The target is a GNAT family N-acetyltransferase from Methanomicrobiales.

Target sequence: MVLHIRTADTQDLPILLSLYRDMHDHDEAGEEELLKAWNEIMENPAIFPFILEVNSVPVSSCMFILIPNLSRGARPFGIIENVVTGKEFRNKGYGTALISHVLELAWKKNCYKVMLLSGRKSEAVFRFYEQAGFVRGEKEGFIAYPP

Starting binder sequence: SKLFKLIILARYLRVLALASGDEELFKEFMKLFEEFKKYYKAGDEEKAAEKLKKMVELIGDEELMKEFEEIMR

Modelled complex:
Amino acid sequence: MVLHIRTADTQDLPILLSLYRDMHDHDEAGEEELLKAWNEIMENPAIFPFILEVNSVPVSSCMFILIPNLSRGARPFGIIENVVTGKEFRNKGYGTALISHVLELAWKKNCYKVMLLSGRKSEAVFRFYEQAGFVRGEKEGFIAYPP
Amino acid sequence: SKLFKLIILARYLRVLALASGDEELFKEFMKLFEEFKKYYKAGDEEKAAEKLKKMVELIGDEELMKEFEEIMR
Repeated sequence: MVLHIRTADTQDLPILLSLYRDMHDHDEAGEEELLKAWNEIMENPAIFPFILEVNSVPVSSCMFILIPNLSRGARPFGIIENVVTGKEFRNKGYGTALISHVLELAWKKNCYKVMLLSGRKSEAVFRFYEQAGFVRGEKEGFIAYPP
Repeated sequence: SKLFKLIILARYLRVLALASGDEELFKEFMKLFEEFKKYYKAGDEEKAAEKLKKMVELIGDEELMKEFEEIMR
């Protein structure tokens, strides 16, 4: 079993979309809109789409966003979004390995914190993020949706 | 396009083939997958769909077969 973590390249859009089948209900965007968004992601040096592979097969992914900052000694911070592990590969430590890799990179980039919000609120999900190094309850999360 | 939806499904099926833990199944799947990619790159929708159908049949999932059929309608 060979485990490998890499950033996505321009050819990886179908891989990410295939993994996203297991993440949430299907908001079907058109091919054209998806390609446009993908090009913007690929051209943005602050966005790191990570892919974890098992025996060269992608099974988990997340998106790390590195945000420059003027406070806290001009240290950047990070945000993680779109954490997904294929249903058949959950509870095997792959998600933890991926998140730990991202945190290690963030610290090497001098981030003073990394944040995420979880829509899932089960004890297993809380334990997952806490085992990866996150602390729950440090701040209040506020979300606004379009009217 | 049908090809765009086919490649996404094919990639998903590859994850399922790996998850089976059956090395002979995965090897057979990967032979079909490489043929699928050949026709996909050539833009040959009909032959790509033929290979994908065999991949779905190899996995044996009725819901995924329905999805394939919906893509091809």

All the structures and outcomes here are computed predictions, and none has been measured in the lab.

Problem: What does L18F+R73Q do to the starting binder?

Solution: The model finds it more likely to bind. On the binder's first helix, L18 rests against target V54, V57 and F89. The larger F18 keeps those neighbors and also reaches target N55. Binder position 73, at the chain's end, makes no lasting contact before or after, so the ring is the likelier cause, though the swaps are not separated. This becomes the working design.

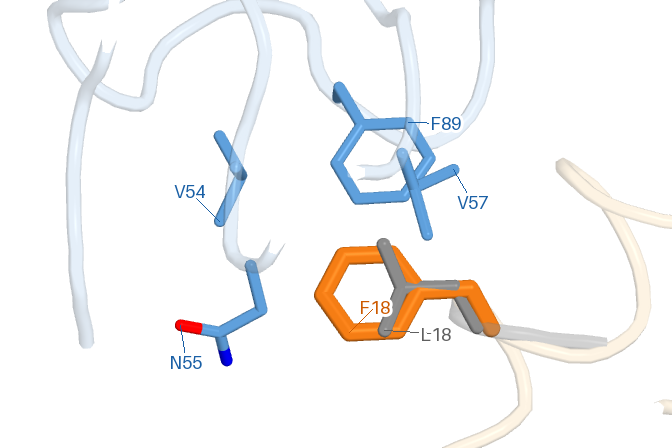
L18F beside target V54, N55, V57 and F89, with the old side chain gray, the new one orange and target residues blue. Throughout, dashed lines are the polar contacts of just the one model drawn; a bond that most other predictions lack is treated as absent in the text.

Problem: What happens with V15M, also on the first helix?

Solution: Predicted binding becomes much more likely. Binder V15 touches only target F89, while the longer, flexible methionine extends to target L19 and G86 too, probably filling space that valine leaves empty. Binder Y12 also settles against target D22. M15 joins the working design.

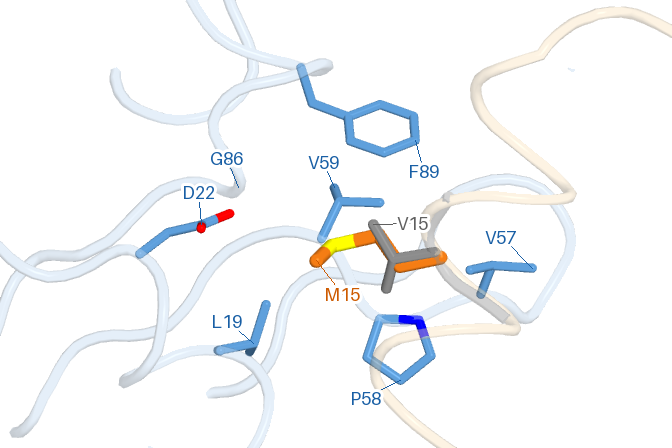
V15M with target L19, G86 and F89.

Problem: How does S1E+M15I fare?

Solution: It is far less likely to bind, by the model. Binder position 1 keeps its backbone hydrogen bond to target E31, although it now brings an acid near an acid. Binder I15, branched close to the backbone like valine, reaches only target F89, and binder Y12 no longer lies snugly against target D22. Lost reach is a plausible cause, and the working design stays as it is.

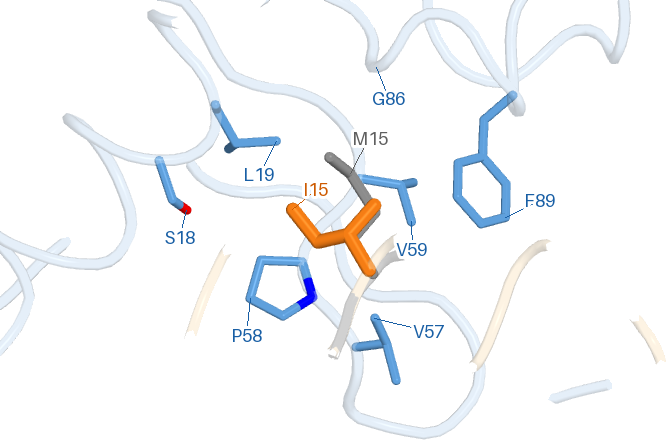
M15I with target L19, G86 and F89.

Problem: What about Y12N+F18Y?

Solution: The model rates this design less likely to bind. Binder Y12 lies across target S18, R21 and D22 and hydrogen-bonds to D22, whereas the short N12 touches only R21. Binder Y18 keeps the phenylalanine's contacts and adds a hydrogen bond to target N55. Nearby, binder M15 trades target G86 for S18, and binder L16 meets target E88. The loss at position 12 may outweigh these gains, and neither swap is kept.

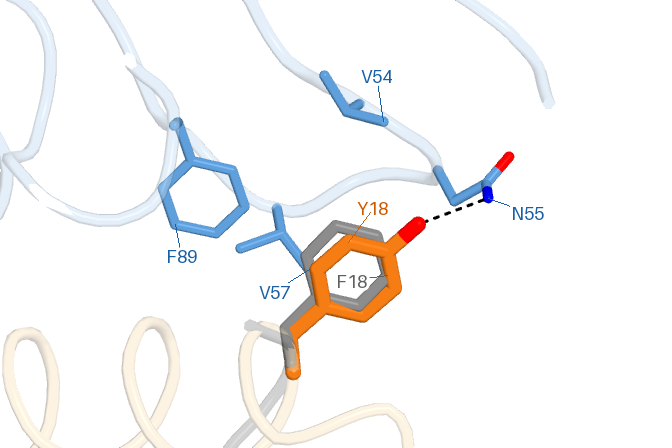
F18Y with target V54, N55, V57 and F89.

Problem: What comes of F4V+A19I, at opposite ends of the first helix?

Solution: Binding is much less likely in the prediction, which gives no reliable placement for the binder. Binder F4 normally nestles among target L13, L17, E31 and L34, a mostly greasy patch that valine may be too small to cover. Binder A19 sits against target E88 and F89, where isoleucine may be too bulky. Either could be responsible, and both are dropped.

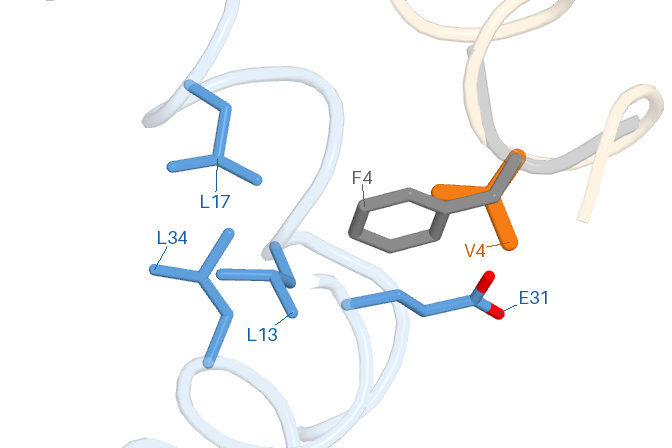
F4V laid onto the earlier design's pose, with target L13, L17, E31 and L34.

Problem: What does Y12M do by itself?

Solution: It leaves the binder far less likely to bind, by the model, with no trustworthy pose. Methionine has neither the flat ring that covers target S18 and R21 nor a hydroxyl to offer target D22, so greasy bulk seems a poor substitute on this polar patch. Y12 stays.

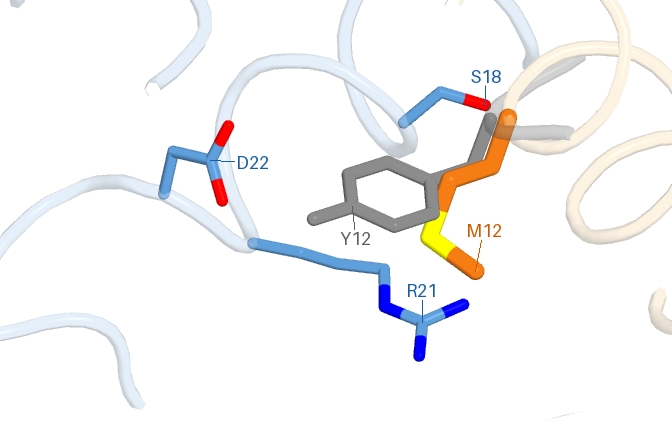
Y12M with target S18, R21 and D22.

Problem: How does the binder respond to Y12T+E67D?

Solution: Its predicted chance of binding falls sharply, and its position becomes uncertain. Threonine has a hydroxyl, but probably holds it too near the backbone to reach target D22. Binder E67, on the fourth helix, forms a salt bridge with target R21, and aspartate offers the same charge on a shorter arm. The two effects cannot be separated, and the design is set aside.

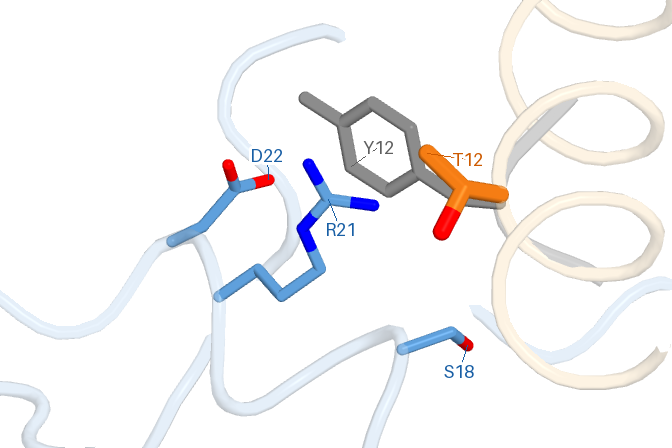
Y12T with target S18, R21 and D22.

Problem: And E67T alone?

Solution: The model makes this one much less likely to bind and cannot settle on a pose. Short, neutral threonine cannot form the salt bridge to target R21, which suggests that this pairing helps anchor the binder. The working design keeps E67.

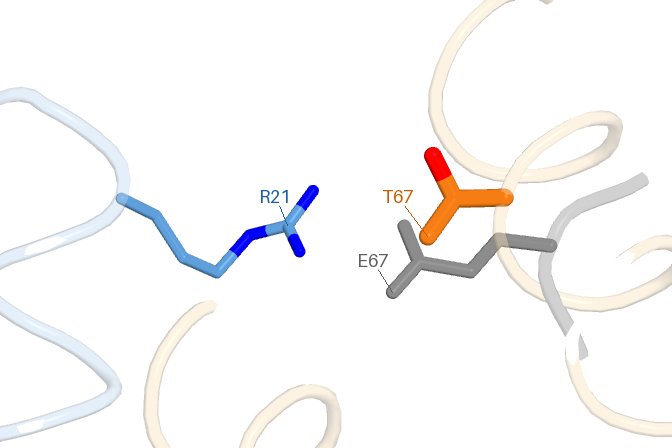
E67T with target R21.

Problem: Where does I8A+F18Y lead?

Solution: It leads to a binder far less likely to bind, by the model, and without a dependable pose. Binder I8 fits against target P14, L17 and S18, and alanine would remove most of that nonpolar bulk. Binder Y18 adds a hydroxyl beside the largely greasy patch at target V54, V57 and F89. Either swap may contribute, and neither is carried forward.

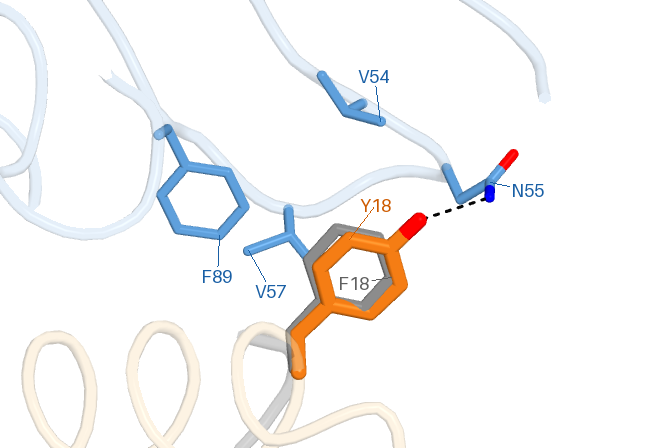
F18Y with target V54, N55, V57 and F89.

Problem: What if M15V+F18L restores the starting residues at both positions?

Solution: Binding becomes far less likely in the model. Binder V15 loses target L19 and G86, binder L18 loses target N55, and binder Y12 eases away from target D22. Binder F26 regains its contact with target V57, apparently too little to compensate. The working design retains M15 and F18.

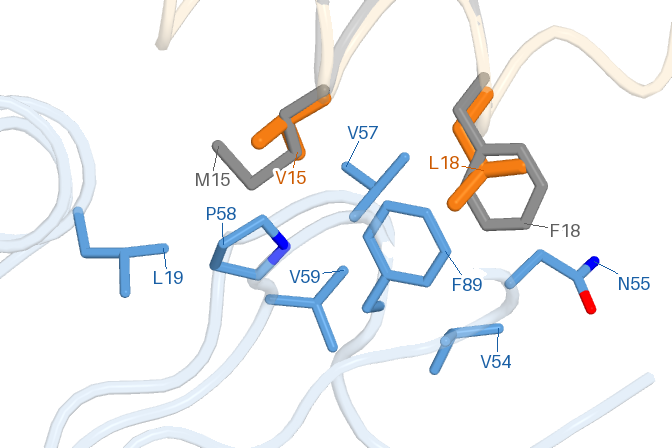
M15V+F18L with target L19, V54, N55, V57 and F89.

Problem: What is the effect of L64E, on the fourth helix?

Solution: The design is predicted to be less likely to bind. Binder L64 only grazes target R21, and E64 makes no consistent contact with the target despite a charge that could pair with that arginine. The contacts explain little here, though leucine may help support the binder's own fold. L64 remains.

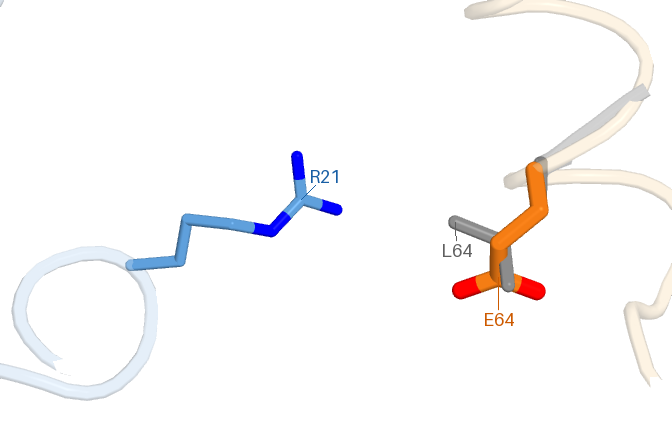
L64E with target R21.

Problem: How does M15N+E67W turn out?

Solution: By the model, it is much less likely to bind. Binder N15 still touches target F89 and gains a hydrogen bond to the backbone of target P58, but gives up target L19 and G86. Binder W67 leans on target R21 without a salt bridge. The new contacts seem poor replacements for the old, and both swaps are discarded.

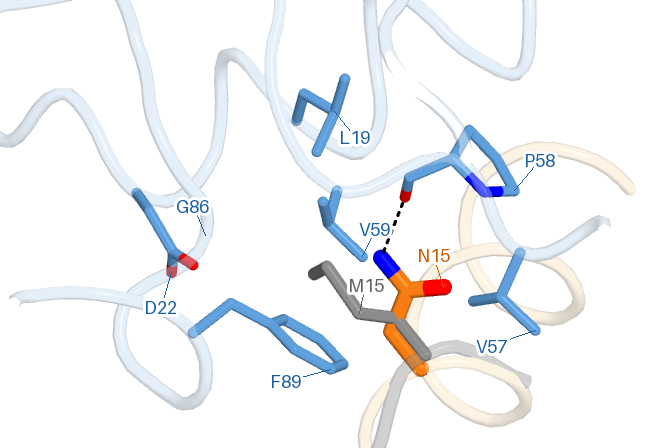
M15N with target L19, P58, G86 and F89.

Problem: What does Y12R bring?

Solution: It brings a much lower predicted likelihood of binding. Binder R12 forms a salt bridge with target D22, but places its positive charge close to target R21 and lacks tyrosine's close fit. Binder M15 also loses target G86, while binder L16 picks up target E88. Repulsion and the missing ring probably outweigh the new bridge, so Y12 stays.

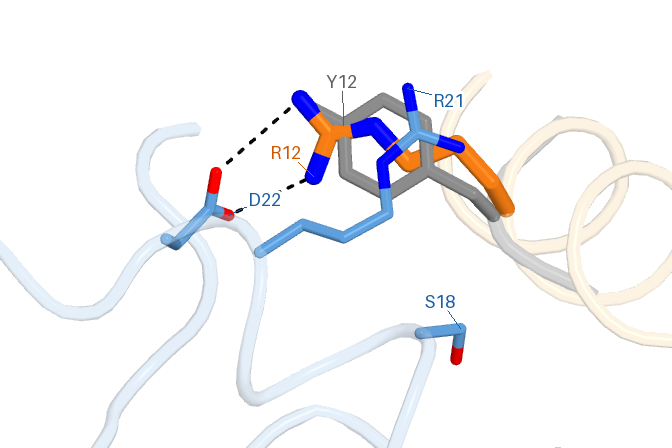
Y12R with target S18, R21 and D22.

Problem: What follows from M15Y+F18Y?

Solution: The model judges the binder far less likely to bind and finds no convincing pose. These binder positions are about a helical turn apart and both touch target F89. Two rigid, hydroxyl-tipped rings may be hard to accommodate there together. The working design is unchanged.

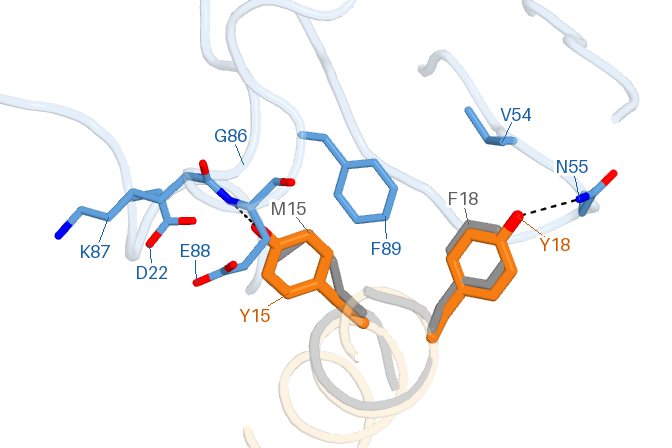
M15Y+F18Y with target V54, N55, G86, E88 and F89.

Problem: What does A19T do alone?

Solution: It makes predicted binding much less likely and leaves the pose unresolved. Binder A19 lies directly against target E88 and F89, where even threonine's modest branch may not fit. Threonine also favors helices less than alanine does. Both ideas would apply to the earlier isoleucine too, and A19 is retained.

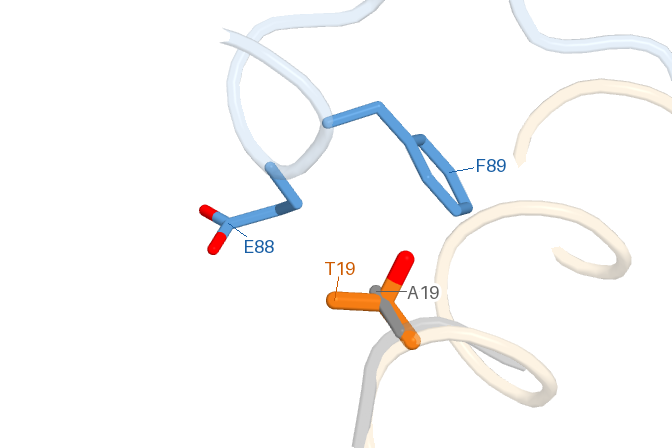
A19T with target E88 and F89.

Problem: What about M15Y with F18 left in place?

Solution: This design is also far less likely to bind, by the model, although it has a pose. Binder Y15 touches target G86, E88 and F89 and hydrogen-bonds to the backbone of target K87 and E88. However, it misses target L19, and binder Y12 loses its close fit against target S18 and D22. The ring seems to gain its bonds at the expense of the surrounding fit, so M15 stays.

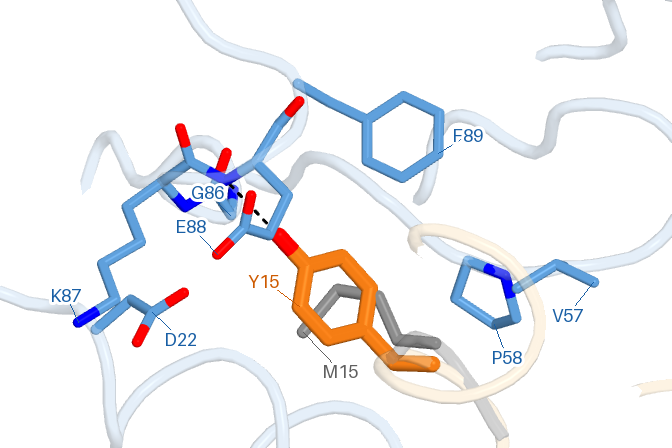
M15Y with target D22, G86, K87, E88 and F89.

Problem: How does R11Y+I59V compare with the working design?

Solution: It is more likely to bind, the model predicts. Binder Y11 touches the same target residues as R11, P14 and I15, but an aromatic ring may suit that nonpolar pair better than a charged chain. Binder position 59, on the third helix, has no persistent target contact either way. The contacts do not show which swap helps, and both enter the working design.

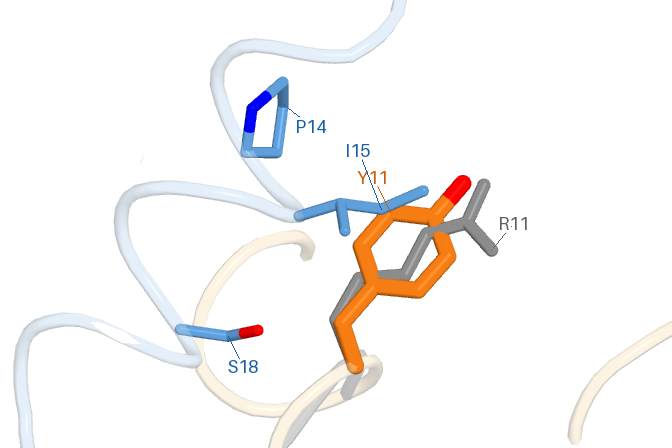
R11Y with target P14, I15 and S18.

Problem: What happens with I8A+E67Q?

Solution: The modelled binder is less likely to bind. Binder A8 only brushes target P14, L17 and S18, and binder Q67 replaces the salt bridge to target R21 with a neutral hydrogen bond. Binder F4 gains a contact with target L35, but this apparently does not offset the looser fit and lost charge. Neither swap is kept.

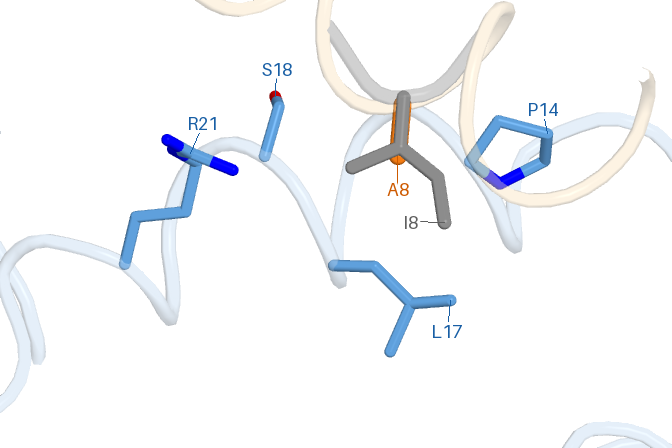
I8A with target P14, L17, S18 and R21.

The best design overall carries R11Y+V15M+L18F+I59V+R73Q. By the model, it is much more likely to bind than the starting binder, and its interface is predicted with confidence.

Final binder sequence: SKLFKLIILAYYLRMLAFASGDEELFKEFMKLFEEFKKYYKAGDEEKAAEKLKKMVELVGDEELMKEFEEIMQ

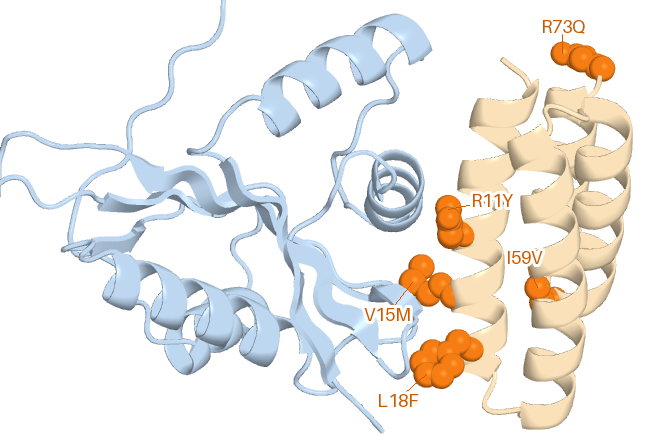
The final complex, with the target pale blue, the binder pale orange and side chains that differ from the start as orange spheres.

Against this target, the predictions favor a first helix with a well-fitted, mostly nonpolar face. Near its start, binder F4 covers target L13, L17 and L34, while binder I7, I8 and Y11 gather around target P14. Shrinking position 4 or 8 fares poorly, though each is tested only alongside another swap.

Further along, binder position 15 favors methionine, which is long and flexible enough to reach target L19, G86 and F89. The shorter, branched or aromatic alternatives tried all miss L19. Position 18 appears to suit phenylalanine against target V54, N55, V57 and F89, and position 19 is best left as a small alanine.

At the polar patch, the predictions favor binder Y12, with its ring against target S18 and R21 and a hydrogen bond to target D22, together with binder E67 to pair with R21. They argue against a positive charge at position 12, branching at 19, a short neutral side chain at 67 and an acid at 64. They also warn against giving up a close fit for a new hydrogen bond or salt bridge, since each design making that trade is predicted to be less likely to bind.